# Fitting a nanobody to a proline-bearing loop of a DinB-like protein

A proline sits in the middle of this site, in a loop beside a helix of a DinB-like domain-containing protein from Deinococcus. The binder is a nanobody (VHH). Every structure and effect described here is computed, and none comes from a binding measurement.

Target sequence: MTPRISELCALLQEANFDPWESVSSVLHLTGPRAERLKAHILETKQNDWKLIGSVVQVPLPPADLASMLEYELQVLRNLEDSSLDLPLQYCDREMTVAGMIRLSARHSVWHAGQMALKHLD

Starting nanobody: QVQLQESGGGLVQSGGSLRLSCAASRNISDFSAMGWYRQAPGNQRELVASIFRDGSTLYVDSVKGRFTISRDIAENTVYLQMNSLNPEDTAVYYCKGDLIENRRYLEYWGKGTQVTVSS

Folding the sequences together gives this model.
Amino acid sequence: MTPRISELCALLQEANFDPWESVSSVLHLTGPRAERLKAHILETKQNDWKLIGSVVQVPLPPADLASMLEYELQVLRNLEDSSLDLPLQYCDREMTVAGMIRLSARHSVWHAGQMALKHLD
Amino acid sequence: QVQLQESGGGLVQSGGSLRLSCAASRNISDFSAMGWYRQAPGNQRELVASIFRDGSTLYVDSVKGRFTISRDIAENTVYLQMNSLNPEDTAVYYCKGDLIENRRYLEYWGKGTQVTVSS
Repeated sequence: MTPRISELCALLQEANFDPWESVSSVLHLTGPRAERLKAHILETKQNDWKLIGSVVQVPLPPADLASMLEYELQVLRNLEDSSLDLPLQYCDREMTVAGMIRLSARHSVWHAGQMALKHLD
Repeated sequence: QVQLQESGGGLVQSGGSLRLSCAASRNISDFSAMGWYRQAPGNQRELVASIFRDGSTLYVDSVKGRFTISRDIAENTVYLQMNSLNPEDTAVYYCKGDLIENRRYLEYWGKGTQVTVSS
């Protein structure tokens, strides 16, 4: 595993599975709002990895959020380092595969925060 | 050109077991990932399990603890051991190989094998 792959894996491990402020830390939350936000996180990650899949050959993303969190780590661990630099078109901007992975992680944690805050109220 | 051939499907009673095989026409250690997918009538083809070049595995939640993906590099074959089968596992099962060759990303699919689980 190269240093760049290892660093991104550490980022995803924290975003997806850290005991605090991760996506997994809010998977237990229920109710209509929590389920909508979990579905949104899943759909966004599925779309992100389908976009990555347009330039890197990877397994199709799974249909449930818990499996999706594991999928991201396993796929990333097995990417060639040079794949991280491949360009993607996201909206009207070009970014790299590495950039898309970082964005997907940040975006999902932001929504996990929305879920955690609402639950406290 | 890579060819993948599934075998081992069939009809089995609920609670039963089947072992699927996927024979490849080239060295399976060349693939970045190999895996099993399934498609039930009216549904999209879905990931079931993958095995990566480094030997690590991934399972979807619905099959964890019941299914095991494995490979035999000497026989160029990937397996899916399916235990504790239930009717919801009924589908056509496909083998997929993901390959990187000459800076190209290639995918190969088998033709599929039917698995039917009766109650």

Numbering runs sequentially along each chain, without an antibody scheme. In the starting model, the nanobody's Ala33 and Phe52 rest on that proline, target Pro59. CDR2 lies along the target helix bearing Glu70, Tyr71 and Gln74, while CDR3 gathers around target Gln57. Each step is compared with the parent sequence, meaning the best design so far.

## Step 1: Asn102→Arg

With Asn102→Arg in CDR3, predicted affinity falls. Asn102 has no lasting contact with the target, and the variant cannot be placed with confidence, so contacts do not explain the loss. The parent sequence stays.

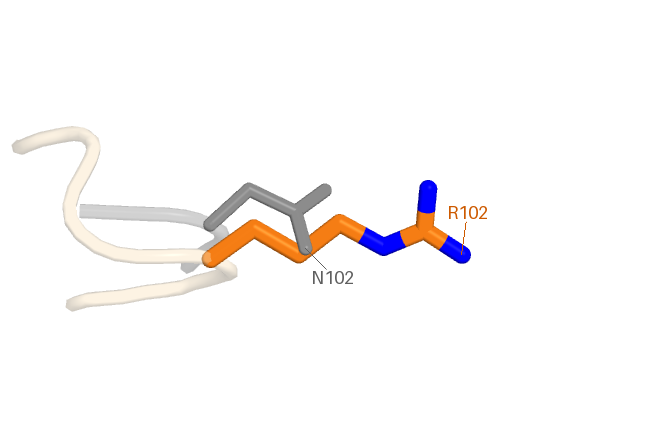
Asn102→Arg, with the old side chain gray and the new one orange; target residues, blue in close-ups, are too distant to appear. Dashes in these pictures mark polar contacts in a single prediction; a bond that most other predictions lack is treated as absent in the text.

## Step 2: Asp54→Ala

The CDR2 swap Asp54→Ala gives a poorer predicted binder and is dropped. Asp54 only grazes target Asn78, and the variant's binding position is uncertain. Aspartate often stabilizes turns, so it may be shaping CDR2 in a way alanine cannot.

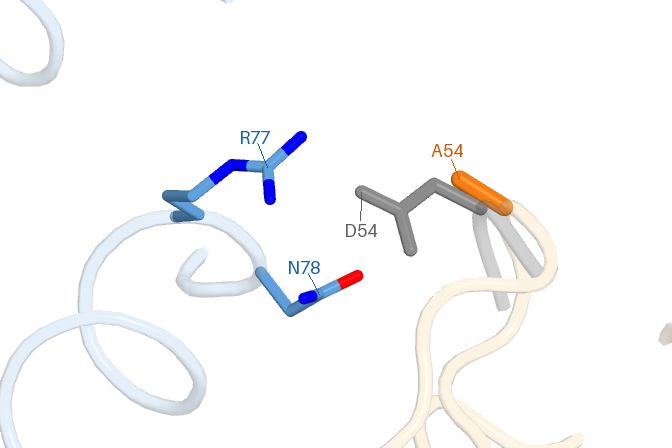
Asp54→Ala laid onto the parent's pose, with target Arg77 and Asn78.

## Step 3: Tyr59→Arg

The modelled interaction gets stronger with Tyr59→Arg in CDR2, and the swap joins the parent sequence. The tyrosine brushes target Ser67 and Glu70, whereas the arginine brushes only Ser67. Next door, the nanobody's Leu58 stops packing against target Gln74.

These contacts do not account for a gain. A positive charge might suit the acidic stretch around target Asp64 and Glu70, but Arg59 forms no salt bridge in the model.

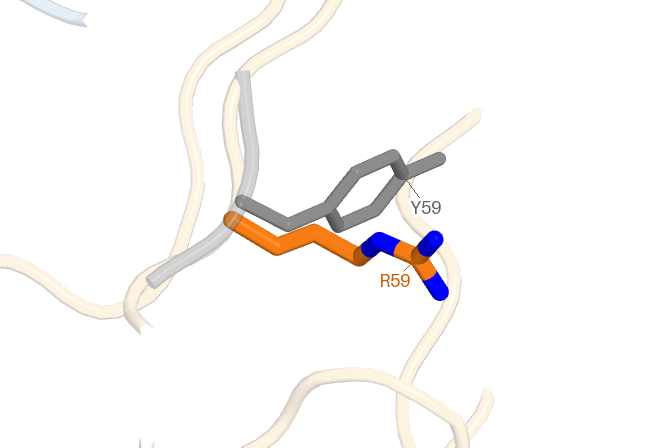
Tyr59→Arg, with no target residue near enough to draw.

## Step 4: Leu106→Thr and Glu107→Gln

Pairing Leu106→Thr with Glu107→Gln in CDR3 makes predicted affinity fall sharply, and neither is kept. In the parent, Glu107 hydrogen-bonds to target Gln57 and packs against it, while Leu106 hardly reaches it. The variant has no reliable placement. Either the lost charge or the lost hydrophobic bulk could be responsible.

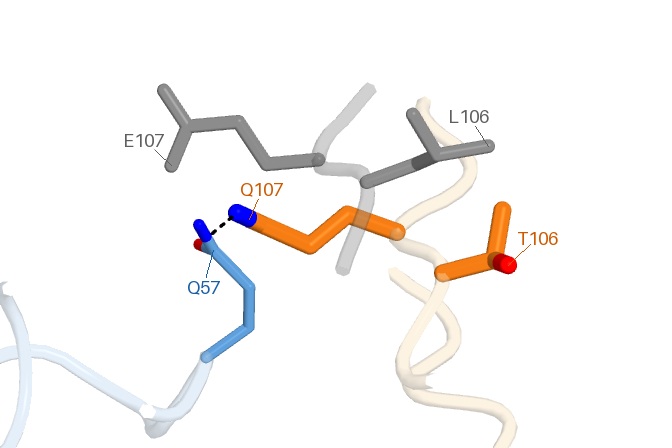
Leu106→Thr and Glu107→Gln, with target Gln57.

## Step 5: Leu58→Phe

Leu58→Phe in CDR2 yields a better predicted binder and is carried forward. The leucine lies against target Glu70 and Tyr71; the phenylalanine keeps both and also reaches Ser67 and Gln74. In the nanobody framework, Leu47 now meets target Tyr71, and Val60 settles against target Ser67.

The likely reason is coverage: a broad, flat ring can span successive helical turns that the smaller leucine covers only in part.

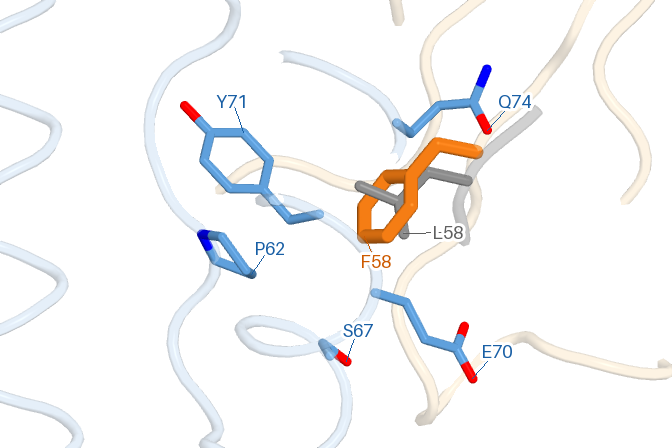
Leu58→Phe, with target Pro62, Ser67, Glu70, Tyr71 and Gln74.

## Step 6: Asp98→Leu and Leu106→His

Together, the CDR3 swaps Asp98→Leu and Leu106→His are expected to hurt badly, so the parent is unchanged. Asp98 sits against target Gln57 and Leu106 skims it, but the new residues have no dependable contacts to inspect. A greasy side chain beside the glutamine's amide could be unfavorable, as could a more polar residue at 106. This step cannot separate them.

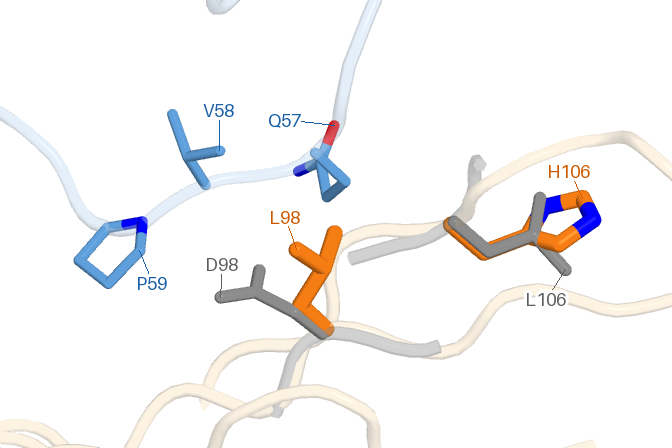
Asp98→Leu and Leu106→His overlaid on the parent's pose, with target Gln57, Val58 and Pro59.

## Step 7: Leu106→Glu

On its own, Leu106→Glu makes the modelled interaction much weaker and is discarded. Leucine's faint touch on target Gln57 seems too little to explain this, and the variant finds no convincing position. Every replacement tried here is more polar than leucine, so Leu106 may support CDR3 through hydrophobic packing, though only this step isolates the position.

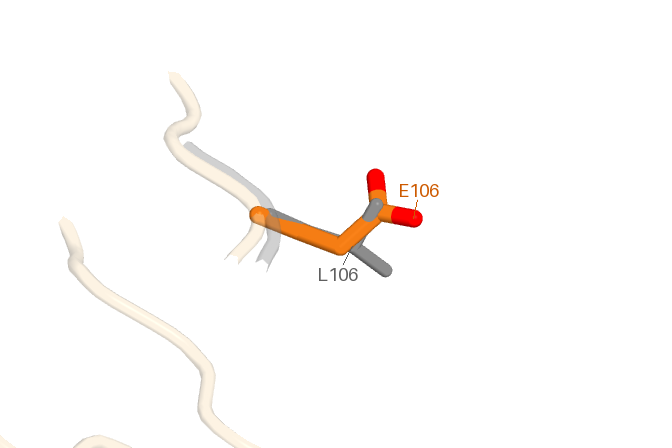
Leu106→Glu laid onto the parent's pose, with no target residue in drawing range.

## Step 8: Ser32→Val

Predicted affinity falls steeply with Ser32→Val in CDR1, and serine stays. Ser32 makes only glancing contact with target Gln57, and where the variant sits is unclear. Valine removes a hydroxyl and adds a branch near the backbone, either of which might disturb the loop.

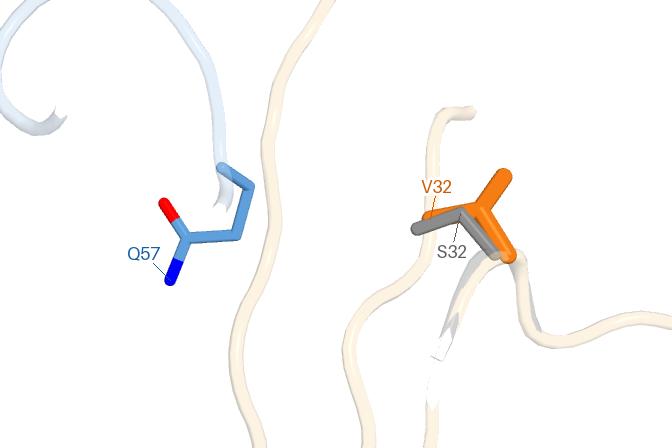
Ser32→Val overlaid on the parent's pose, with target Gln57.

## Step 9: Ala33→Val

The neighboring CDR1 swap, Ala33→Val, produces a far poorer predicted binder and is not adopted. Alanine's methyl group rests directly on target Pro59, while the valine variant yields no trustworthy complex. The extra bulk may be hard to accommodate in this particular parent sequence.

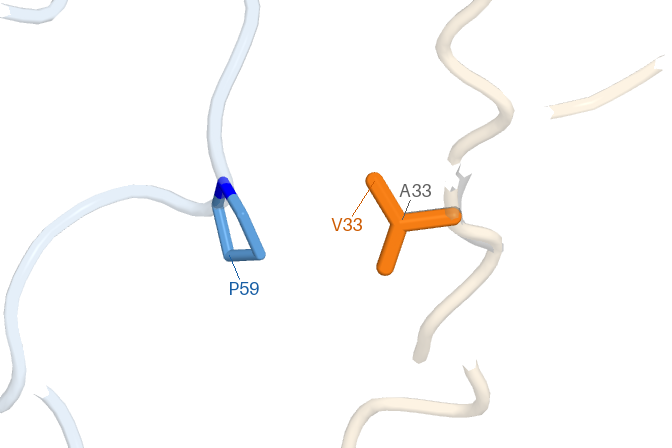
Ala33→Val laid onto the parent's pose, with target Pro59.

## Step 10: Phe52→Ile

After Phe52→Ile in CDR2, the modelled interaction gets much weaker, so phenylalanine remains. Its ring bridges the target's loop and helix, touching Pro59 as well as Gln74, Val75 and Asn78. The variant cannot be positioned reliably. Isoleucine is also hydrophobic, which suggests that the ring's reach and flat shape are what count.

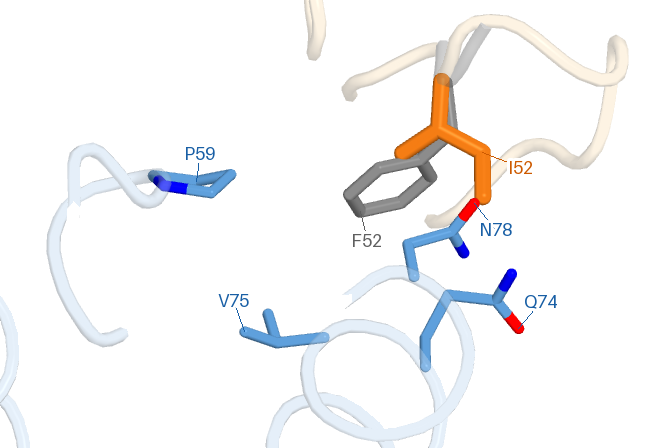
Phe52→Ile overlaid on the parent's pose, with target Pro59, Gln74, Val75 and Asn78.

## Step 11: Phe58→Ser and Asp98→Thr

Combining Phe58→Ser in CDR2 with Asp98→Thr in CDR3 is expected to hurt greatly, and both are dropped. In the parent, Phe58 covers target Ser67, Glu70, Tyr71 and Gln74, and Asp98 leans on target Gln57. No clear binding arrangement emerges afterward. Serine is probably too small to replace the ring, but the threonine may contribute too.

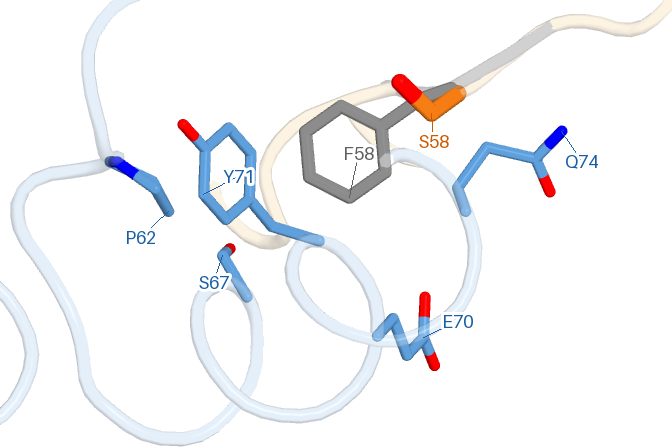
Phe58→Ser laid onto the parent's pose, with target Pro62, Ser67, Glu70, Tyr71 and Gln74.

## Step 12: Ala33→Val and Leu99→Arg

With Ala33→Val in CDR1 and Leu99→Arg in CDR3, predicted affinity rises sharply, and both enter the parent sequence. Val33 rests on target Pro59 as alanine did, and the nanobody's Ser50 now joins it there. Leu99 has no persistent target contact, while Arg99 just reaches target Gln57.

Compare step 9, where the same valine alone, in the same parent, is expected to hurt badly. Adding Arg99 reverses that result, although its light contact does not explain how. It may let the nanobody's loops settle differently around the proline. Arg99 is never tested alone, so whether valine adds anything to the pair is unknown.

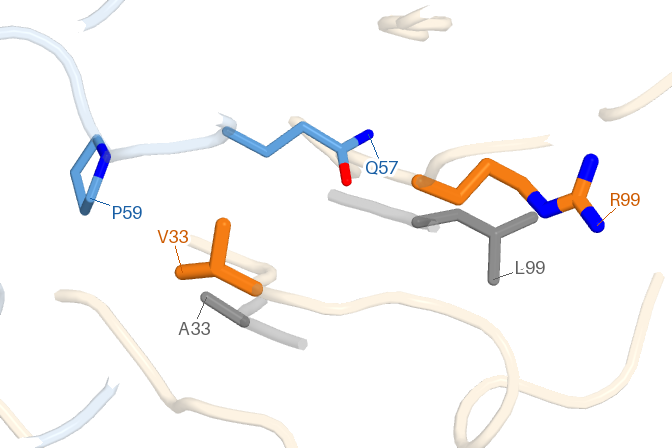
Ala33→Val and Leu99→Arg, with target Gln57 and Pro59.

## Step 13: Ser32→Val

In the updated parent, Ser32→Val gives a much poorer predicted binder and is rejected. Serine still only brushes target Gln57, and the variant again lacks a credible placement. The penalty appears with either alanine or valine at nanobody position 33, consistent with CDR1 needing something small or polar at 32.

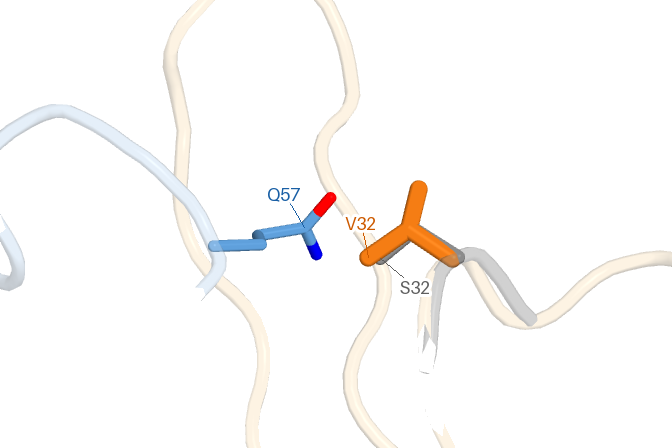
Ser32→Val overlaid on the updated parent's pose, with target Gln57.

## Step 14: Asn102→Arg

Applied to this parent, Asn102→Arg makes the modelled interaction far weaker, and asparagine is retained. As in step 1, there is no stable target contact to lose and no firm model of the variant complex. An indirect effect on CDR3's shape or charge is plausible.

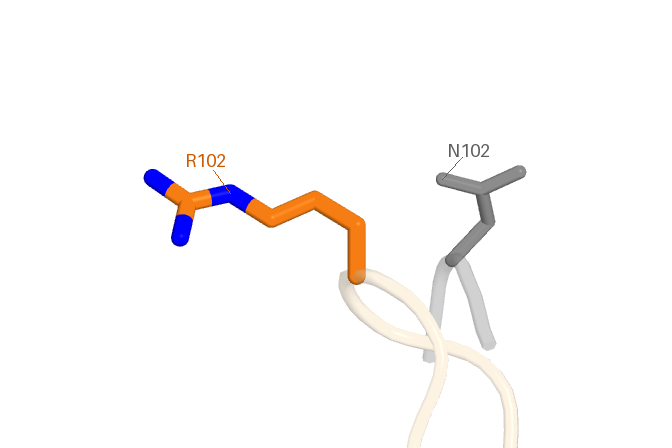
Asn102→Arg, with no target residue close enough to show.

## Step 15: Ser32→Val and Arg59→Tyr

Ser32→Val plus the reversion Arg59→Tyr brings a large fall in predicted affinity, leaving the parent as it is. Ser32 grazes target Gln57, Arg59 by now has no regular target contact, and the variant's position is unresolved. The valine alone does comparable harm in step 13, so this says little about the reversion.

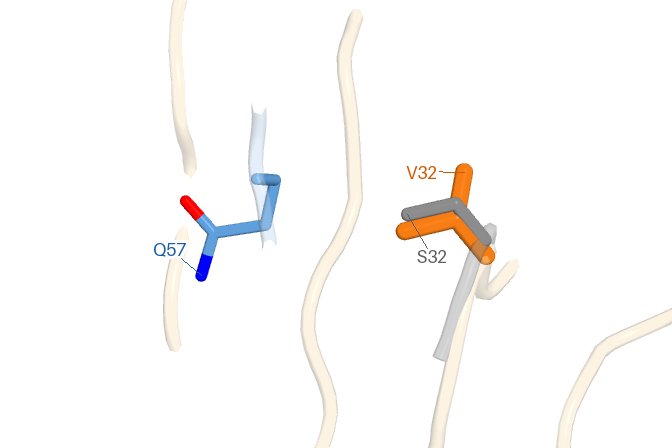
Ser32→Val, with target Gln57.

## Step 16: Asp54→His

Asp54→His in CDR2 is expected to hurt severely and is set aside. The aspartate only skims target Asn78, and the histidine variant cannot be placed with any certainty. Both small alanine and bulky histidine lose here, which points to aspartate's charge or its role in the loop more than to size alone.

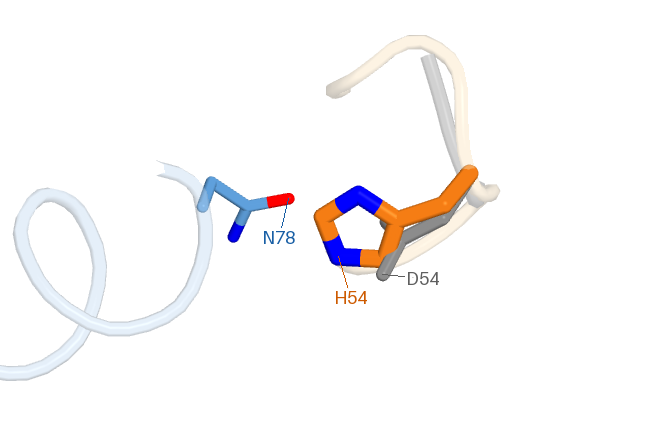
Asp54→His laid onto the parent's pose, with target Asn78.

## Step 17: Ile100→Leu and Asn102→Arg

The CDR3 pair Ile100→Leu and Asn102→Arg makes a far poorer predicted binder, and neither swap is kept. Ile100 lightly touches target Gln57, Asn102 has no consistent target partner, and the variant's contacts cannot be trusted. Arg102 alone causes a large predicted loss in step 14, so the leucine cannot be judged.

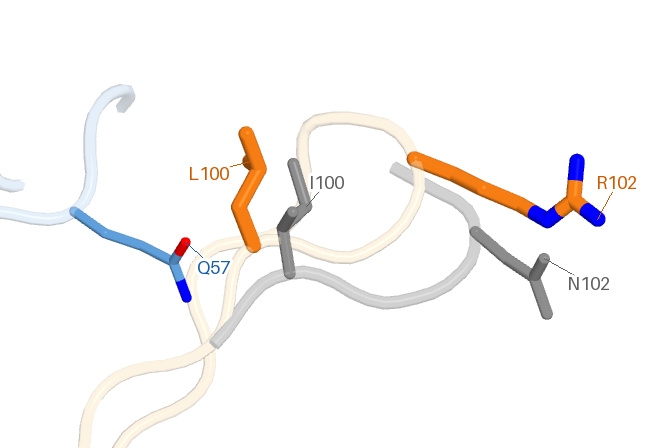
Ile100→Leu and Asn102→Arg overlaid on the parent's pose, with target Gln57.

## What this target wants from a binder

The best design overall comes from step 12 and carries Ala33→Val, Leu58→Phe, Tyr59→Arg and Leu99→Arg. It is a far better predicted binder than the starting nanobody, and its interface is modelled with confidence.

Final nanobody: QVQLQESGGGLVQSGGSLRLSCAASRNISDFSVMGWYRQAPGNQRELVASIFRDGSTFRVDSVKGRFTISRDIAENTVYLQMNSLNPEDTAVYYCKGDRIENRRYLEYWGKGTQVTVSS

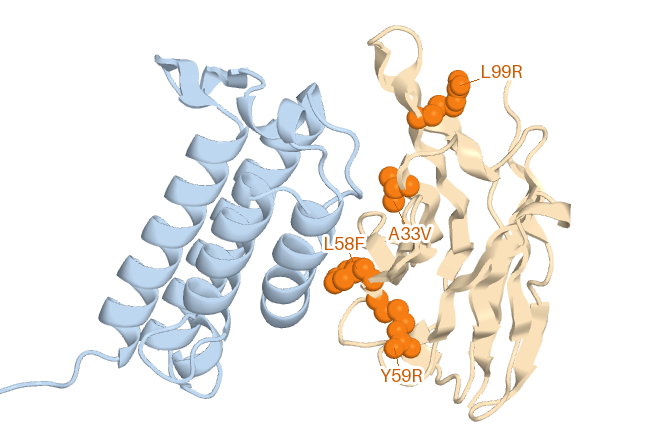
The whole final complex, with the target pale blue, the nanobody pale orange and the side chains that differ from the start as orange spheres.

The predictions favor surrounding target Pro59, here with the nanobody's Val33, Leu47, Ser50 and Phe52, and covering the adjacent helix with aromatic rings at nanobody positions 52 and 58. They also favor arginine at nanobody positions 59 and 99, for reasons the contacts leave open.

Polar contacts line this core. The nanobody's Tyr37 and Tyr105 hydrogen-bond to the backbone of target Leu60 and Val55, respectively. Its Ser56 bonds to target Gln74 and Asn78, its Lys64 forms a salt bridge with target Glu70, and its Asp98 lies against target Gln57. None of these is tested in isolation.

On the nanobody, the predictions argue against shrinking either aromatic side chain, using Val33 without Arg99, or putting a polar residue such as glutamate at 106. They also favor keeping Ser32, Asp54 and Asn102: these hardly meet the target, yet every swap tried at them is expected to hurt.